Researcher: The target is a DUF1934 domain-containing protein from Eubacteriales, with this sequence: MGRKILLRIRGSRLDRDGKSNTMELITEGHLSEKDGIYYIEYEESRISGMEGVKNLISVREDKVSMQRSGSRPDRFLFEQGKKYMSSYQTSCGALQMGIYPIEVTHEMGENQGQVDLKYQLDIGGRHTGTGELELFYS

The starting binder is this nanobody: QLQLVESGGGLVQAGGSLRLSCTASGSALRMGWFRQGPGKEREFVASIDWSSGSTYYVDSVKGRFTISRDNAKNTLYLQMNSLKSEDTAVYYCAARQDPIIPLYDHWGKGTRVTVSS

Predicted complex (target, then binder):
Amino acid sequence: MGRKILLRIRGSRLDRDGKSNTMELITEGHLSEKDGIYYIEYEESRISGMEGVKNLISVREDKVSMQRSGSRPDRFLFEQGKKYMSSYQTSCGALQMGIYPIEVTHEMGENQGQVDLKYQLDIGGRHTGTGELELFYS
Amino acid sequence: QLQLVESGGGLVQAGGSLRLSCTASGSALRMGWFRQGPGKEREFVASIDWSSGSTYYVDSVKGRFTISRDNAKNTLYLQMNSLKSEDTAVYYCAARQDPIIPLYDHWGKGTRVTVSS
């Protein structure tokens, strides 16, 4: 239960070979606040070939967490300089994923705000590139 | 670096069937098929969660197309049945490795499907 907001989500990836890909998603979401923690909820669009995955982003002073309902992996934590490991079961065994946050910043306000995440991503112990996610709401 | 190589495209008569394959050189969280018809923008066709096997289809292909995977061969398939002329397009295999950014950031070069009436 939260205030309806307009989200602009900009994502980019830079792979190991220097190839860059970007995307932007504009969607409706919800913003709420409890005990000094801000919560942003939104769904990925199916029209662009994205899953109808529901995202919950929790923003604390020095960390951001992301929980993705109906998907695996389903939880991620971003604290600057602290590695986060995630594993999930597949039909062929467990898959390991490592997230190394480089930058975790945010400016959260009642009427508008911004969350910025920059990270390195490893899959199966192998570096695959960096990602940058910017969320703006109003 | 994840590389995707499609095959199986060709000429087929309306009502016919064709199976596309896409071999991947590495792991992905979700893989899918997109297509681009003459003079049209690229559109989503189908996707599959690589770990769970959960699938999603655009409405225009439901009941006619089946996406599947073979983990041992690291290969994605698209079985296309009851083909129509509007299915004529270049079909692209795509992959998403990042659970955070909703971006298909690895693409094959495509394979051409032509449906004649």

Modeller: All structures and binding outcomes here are computed predictions, not measurements.

Researcher: With residues numbered sequentially along each chain, is binding enhanced by p.Pro99Ala in the binder?

Modeller: No, predicted binding is diminished, and the starting sequence remains the working design. Binder Pro99, in the CDR3 loop, rests against target Phe76, Met97 and Leu121 while its backbone hydrogen-bonds to target Arg68. Alanine keeps all of this except the Leu121 contact, and binder Leu29 loses touch with target Pro73. A lone methyl group may cover this nonpolar patch too thinly.

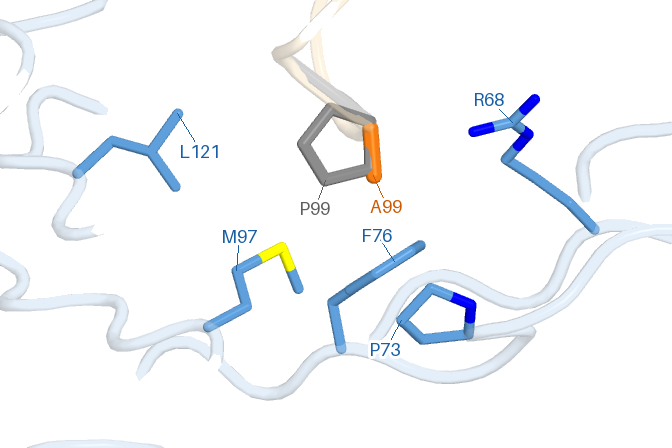
The p.Pro99Ala change, with the old side chain gray, the new one orange, and target residues including Arg68, Phe76, Met97 and Leu121 blue. The close-ups each come from a single predicted structure, whose polar contacts are dashed; the description keeps to bonds found in a majority of the models.

Researcher: Does p.Asp98Phe + p.Tyr104Phe make the nanobody bind better?

Modeller: No, it is predicted to bind worse, so neither change stays. Binder Asp98 forms a salt bridge with target Arg13 and a hydrogen bond to target Tyr119. Phenylalanine can make neither, and simply lies against target Arg13, Leu121 and Ile123. Binder Tyr104 only grazes target Gly49, whereas Phe104 settles onto target Ile47, Ser48 and Gly49. The lost polar bonds probably outweigh the added packing, though this trial cannot separate the changes.

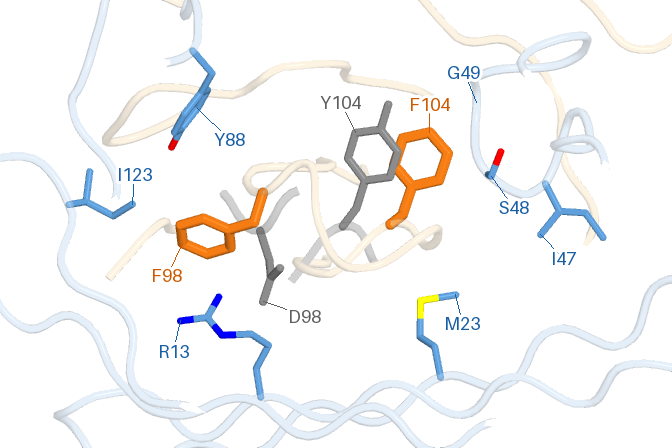
The p.Asp98Phe + p.Tyr104Phe changes with target Arg13, Ile47, Ser48, Gly49 and Ile123.

Researcher: Is it correct to say that p.Ile101Phe + p.Pro102Leu outperforms the working design?

Modeller: No, it underperforms in the prediction and is set aside. Binder Ile101 lies across the target's strands, touching Gly11 to Arg13, Met23, and Gly131 to Leu133. Phenylalanine retains only Gly11 and Met23. Leucine at binder position 102 stays near target Glu44 but trades target Met23 for Arg68. A rigid aromatic ring may fit these strands poorly, although either change could be responsible.

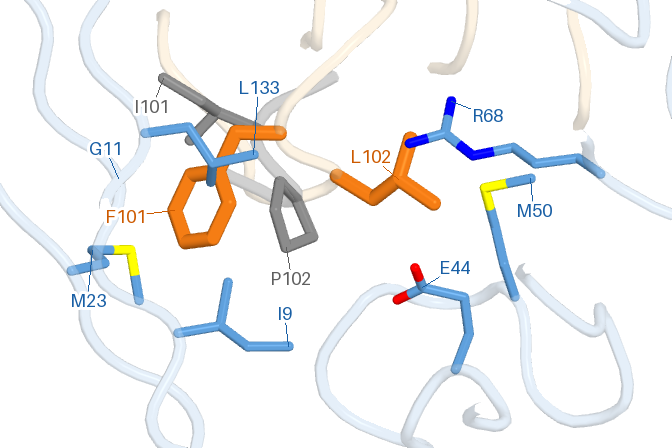
The p.Ile101Phe + p.Pro102Leu changes with target Gly11, Met23, Glu44, Arg68 and Leu133.

Researcher: Is binding enhanced by p.Arg30Ile + p.Tyr56Asn?

Modeller: Yes, predicted binding is enhanced, and both changes enter the working design. Binder Arg30 has no stable partner on the target, while isoleucine packs against the target's loop residues Gly49 and Met50. Binder Tyr56 merely brushes target Arg46, while asparagine hydrogen-bonds to target Glu51. Binder Arg96 also gains a hydrogen bond to the backbone of target Ser48. A compact hydrophobe beside methionine and an amide beside glutamate both make chemical sense, but neither can take the credit alone.

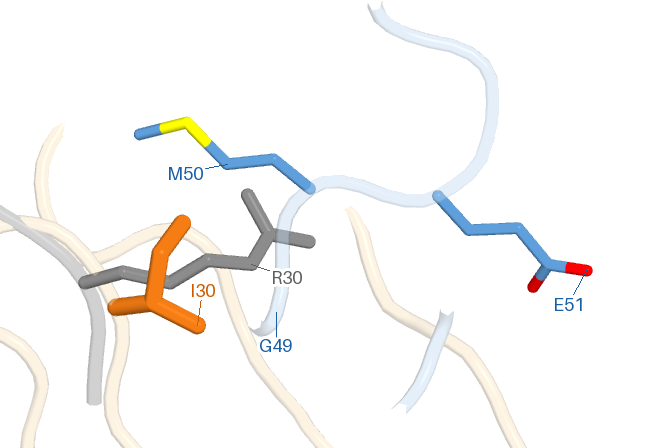
The p.Arg30Ile change with target Gly49, Met50 and Glu51.

Researcher: Does p.Ser51Tyr + p.Pro99Val make it bind better?

Modeller: No, modelled binding is worse, and the working design stands. Binder Ser51 touches target Gln89 and Thr90. Tyrosine there reaches target Tyr88, Thr90 and Leu95, with a backbone hydrogen bond to target Ser91. Valine at binder position 99 keeps proline's partners. Elsewhere, hydrogen bonds disappear between binder Asn56 and target Glu51, and between binder Gln97 and target Tyr88. The pair may buy local packing at the cost of the wider fit.

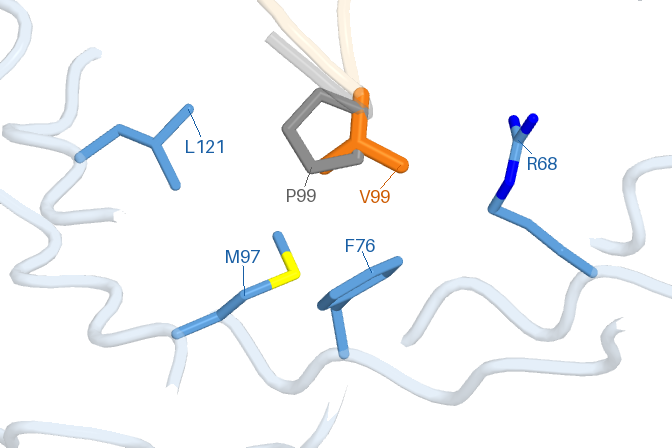
The p.Pro99Val change with target Arg68, Phe76, Met97 and Leu121.

Researcher: Would you say p.Leu29Phe outperforms the working design?

Modeller: No, predicted performance is on par, so leucine stays. Either residue at binder position 29 contacts target Met50 and Tyr88 and makes a backbone hydrogen bond to Tyr88. The ring additionally reaches target Arg72. Binder Asp59 gains a salt bridge to target Arg46, but binder Arg96 loses its bridge to target Glu44. The gains and losses seem to cancel.

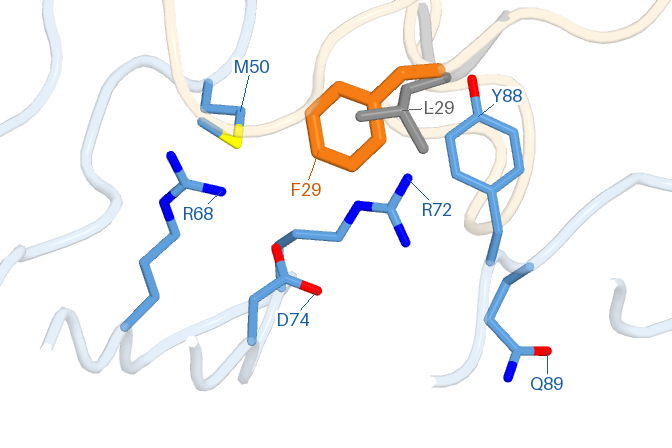
The p.Leu29Phe change with target Met50, Arg72 and Tyr88.

Researcher: Is binding enhanced by p.Ala28Lys?

Modeller: Yes, computed binding is enhanced, and Lys28 joins the working design. Binder Ala28, in CDR1, hardly meets target Tyr88, whereas Lys28 hydrogen-bonds to it through the backbone. Binder Ser27 now leans on that tyrosine too, and binder Pro102 contacts target Glu44. The lysine forms no salt bridge, so the benefit may come from how the loop sits more than from the added charge.

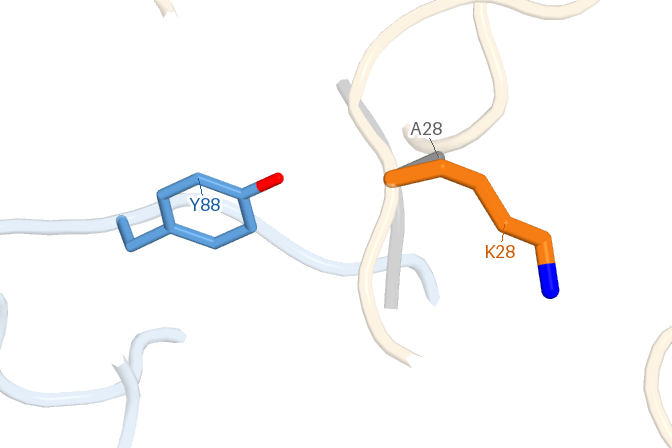
The p.Ala28Lys change with target Tyr88.

Researcher: Does p.Pro99Val on its own make it bind better?

Modeller: No, it is expected to bind worse, and proline is retained. Like proline, binder Val99 makes the backbone hydrogen bond to target Arg68 and touches target Phe76 and Met97. It even adds target Tyr88, although neighbouring binder Ile100 loses target Ile99. Branching close to the backbone might disturb the loop, but the contacts do not clearly explain the decline.

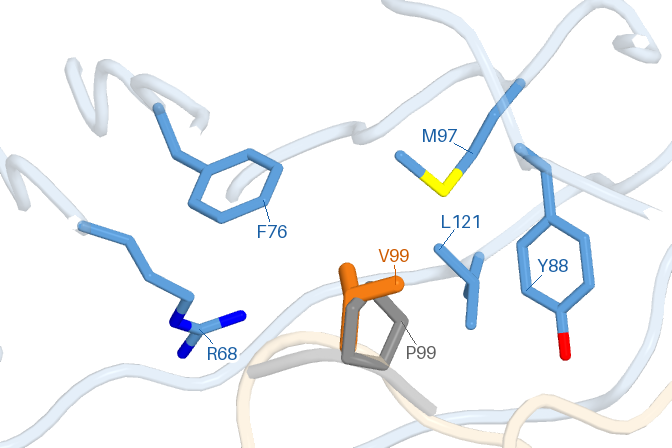
The p.Pro99Val change with target Arg68, Phe76, Tyr88 and Met97.

Researcher: Is it correct to say that p.Asp98Asn outperforms the working design?

Modeller: No, it is predicted to underperform, so aspartate stays. Binder Asn98 preserves the hydrogen bond to target Tyr119 and the packing against target Tyr119 and Leu121, but the salt bridge to target Arg13 is gone. Because the side chains are nearly the same size, this points to the negative charge as what matters, even with some contacts shifting elsewhere.

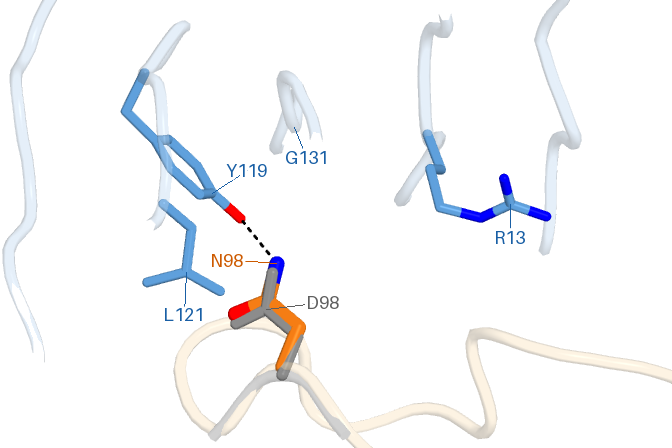
The p.Asp98Asn change with target Arg13, Tyr119 and Leu121.

Researcher: Is binding enhanced by p.Ile101Leu?

Modeller: Yes, it is enhanced in the prediction, and Leu101 is carried forward. Going into this trial, binder Ile101 touches target Gly11 and Arg13. Leucine keeps Gly11 and exchanges Arg13 for target Met23. Binder Pro102 also reaches Met23, and binder Phe44 moves from target Arg46 to Ile47. Moving the branch farther from the backbone may let the loop nestle against the methionine. The gain comes despite binder Lys28 losing its hydrogen bond to target Tyr88.

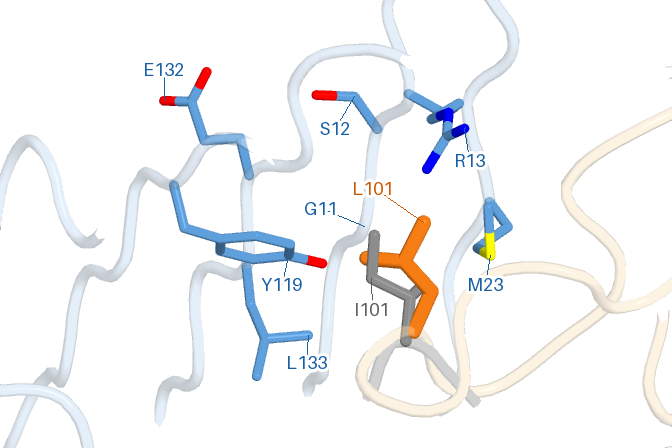
The p.Ile101Leu change with target Gly11, Arg13 and Met23.

Researcher: Does p.Leu29Gln + p.Arg96Tyr make it bind better?

Modeller: No, predicted binding is far worse, and both changes are dropped. Binder Leu29 lies against target Arg72 and Tyr88, with a backbone hydrogen bond to Arg72, while glutamine scarcely reaches either. Binder Arg96 forms a salt bridge with target Glu44, hydrogen-bonds to target Ser48 and touches target Met50. Tyrosine keeps only its packing against Ser48 and a bond to that residue's backbone. Losing a hydrophobic contact together with a charge pair plausibly explains the large drop, but their shares are unknown.

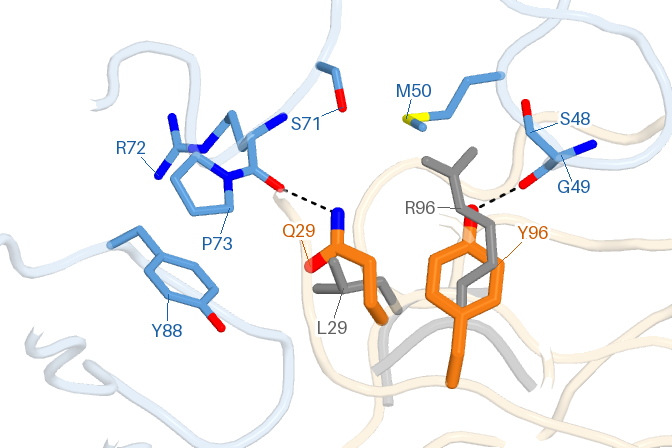
The p.Leu29Gln + p.Arg96Tyr changes with target Ser48, Met50, Arg72 and Tyr88.

Researcher: Is it fair to say that p.Pro99Glu outperforms the working design?

Modeller: No, modelled performance is on par, and proline stays. Binder Glu99 keeps the backbone hydrogen bond to target Arg68 and the contacts with target Phe76 and Met97. It adds a salt bridge to Arg68 but also sits near the negative target Asp74, which may offset the attraction. The proline ring therefore appears dispensable, perhaps because glutamate's methylene groups supply similar packing.

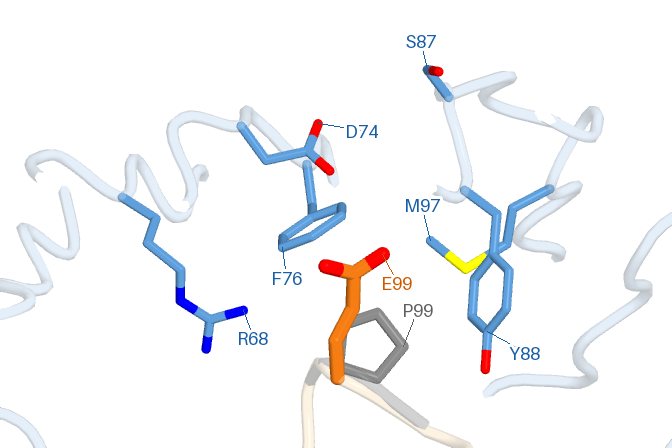
The p.Pro99Glu change with target Arg68, Asp74, Phe76 and Met97.

Researcher: Is binding enhanced by p.Pro99Ser + p.Pro102Gly?

Modeller: No, predicted binding is greatly diminished, so both prolines remain. Binder Ser99 holds the backbone bond to target Arg68 but lets go of target Phe76 and Met97. Binder Pro102 sits on target Ile9, Met23 and Leu25, whereas glycine only skims target Glu44, Ser48 and Arg68. Both changes remove nonpolar surface from hydrophobic patches, and together they may also leave the loop too flexible.

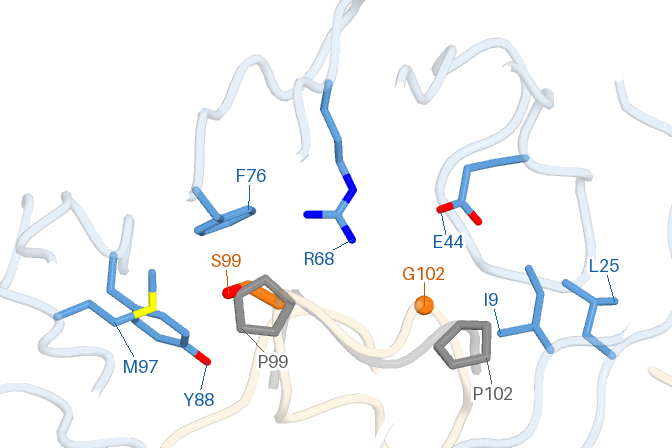
The p.Pro99Ser + p.Pro102Gly changes with target Ile9, Leu25, Arg68, Phe76 and Met97.

Researcher: Does p.Leu103Ile make it bind better?

Modeller: No, computed binding goes down, and leucine is kept. Binder Leu103 spans from Met23 on a target strand to Ile47 and Ser48 on a short target helix. Isoleucine leaves the helix and touches target Gly11 and Met23, while binder Leu101 loses those same residues and shifts to target Leu133. The different branching seems to rearrange how the loop sits, so equal size and similar hydrophobicity do not make these residues interchangeable.

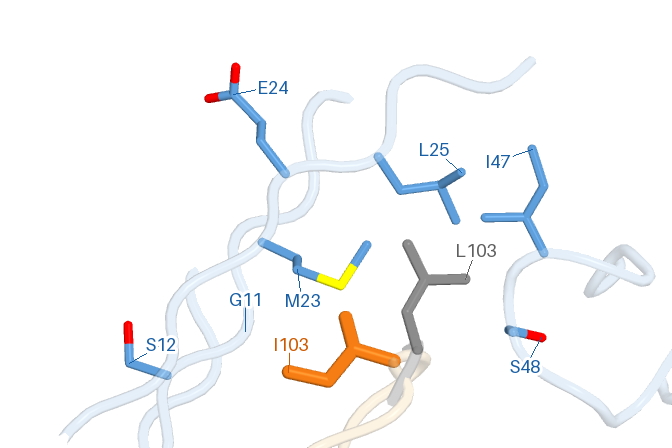
The p.Leu103Ile change with target Gly11, Met23, Ile47 and Ser48.

Researcher: Is it correct to say that p.Ile100Pro + p.Pro102Glu outperforms the working design?

Modeller: No, it is predicted to underperform by a wide margin and is not kept. Binder Ile100 contacts target Phe76, Phe78, Ile99 and Tyr119, and proline fails to reach that target isoleucine. At binder position 102, glutamate gives up target Met23 and Leu25 and lies against target Ile9 and Leu133. It gains a hydrogen bond to target Tyr42 and a salt bridge to target Arg68, but approaches the like-charged target Glu44. The cost could come from placing a charge among hydrophobes, from proline constraining the backbone, or from both.

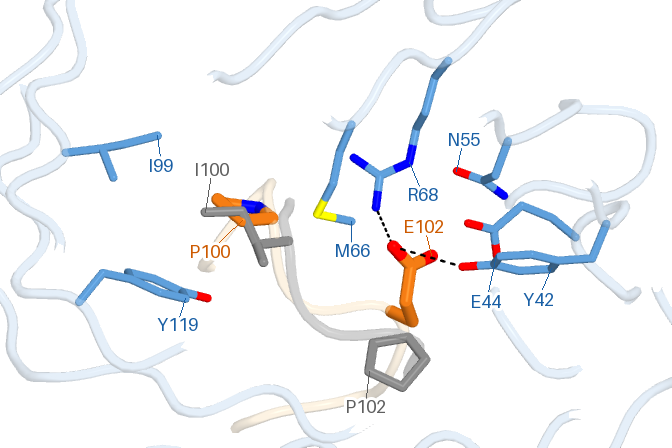
The p.Ile100Pro + p.Pro102Glu changes with target Tyr42, Glu44, Arg68, Ile99 and Tyr119.

Researcher: Which design comes out best overall?

Modeller: The one carrying p.Ala28Lys + p.Arg30Ile + p.Tyr56Asn + p.Ile101Leu. It is predicted to bind far better than the starting nanobody, and its interface is modelled with confidence. Its sequence is: QLQLVESGGGLVQAGGSLRLSCTASGSKLIMGWFRQGPGKEREFVASIDWSSGSTNYVDSVKGRFTISRDNAKNTLYLQMNSLKSEDTAVYYCAARQDPILPLYDHWGKGTRVTVSS

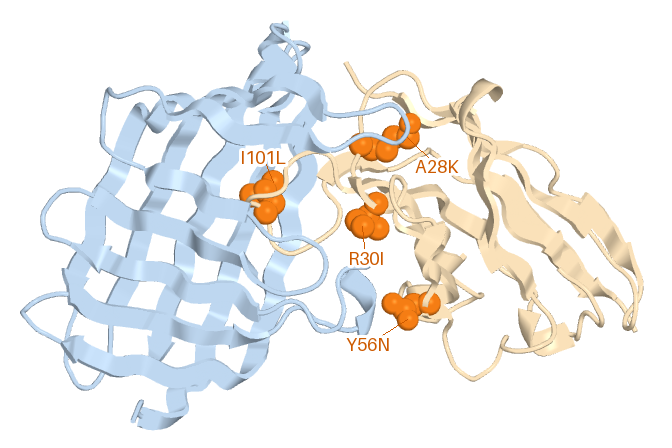
The whole final complex, with the target pale blue, the binder pale orange, and side chains that differ from the start as orange spheres.

Researcher: What does this target want from a binder?

Modeller: The predictions favor a hydrophobic CDR3 stretch laid across the target's strands. Binder Pro99 covers target Phe76 and Met97, and binder Ile100 meets target Phe76, Phe78 and Tyr119. Binder Leu101, Pro102 and Leu103 gather around target Met23, with leucine preferred to isoleucine at both 101 and 103. Beside this stretch, they favor a negative charge at binder position 98 for target Arg13. Binder Arg96, paired with target Glu44, also looks worth keeping, though no trial isolates it.

Outside CDR3, they favor binder Lys28 and a hydrophobe at binder position 29 near target Tyr88. They also favor binder Ile30 and Asn56 as a pair, with the isoleucine against target Gly49 and Met50.

The predictions argue against neutralizing binder Asp98 or putting alanine or valine at binder position 99, where glutamate is tolerated. The steepest predicted losses come from paired changes that strip nonpolar packing from CDR3 or replace binder Leu29 and Arg96 together. A larger ring or a new salt bridge is not enough by itself, so the favored changes are those that add to the fit while keeping the existing hydrophobic core and charge pairs.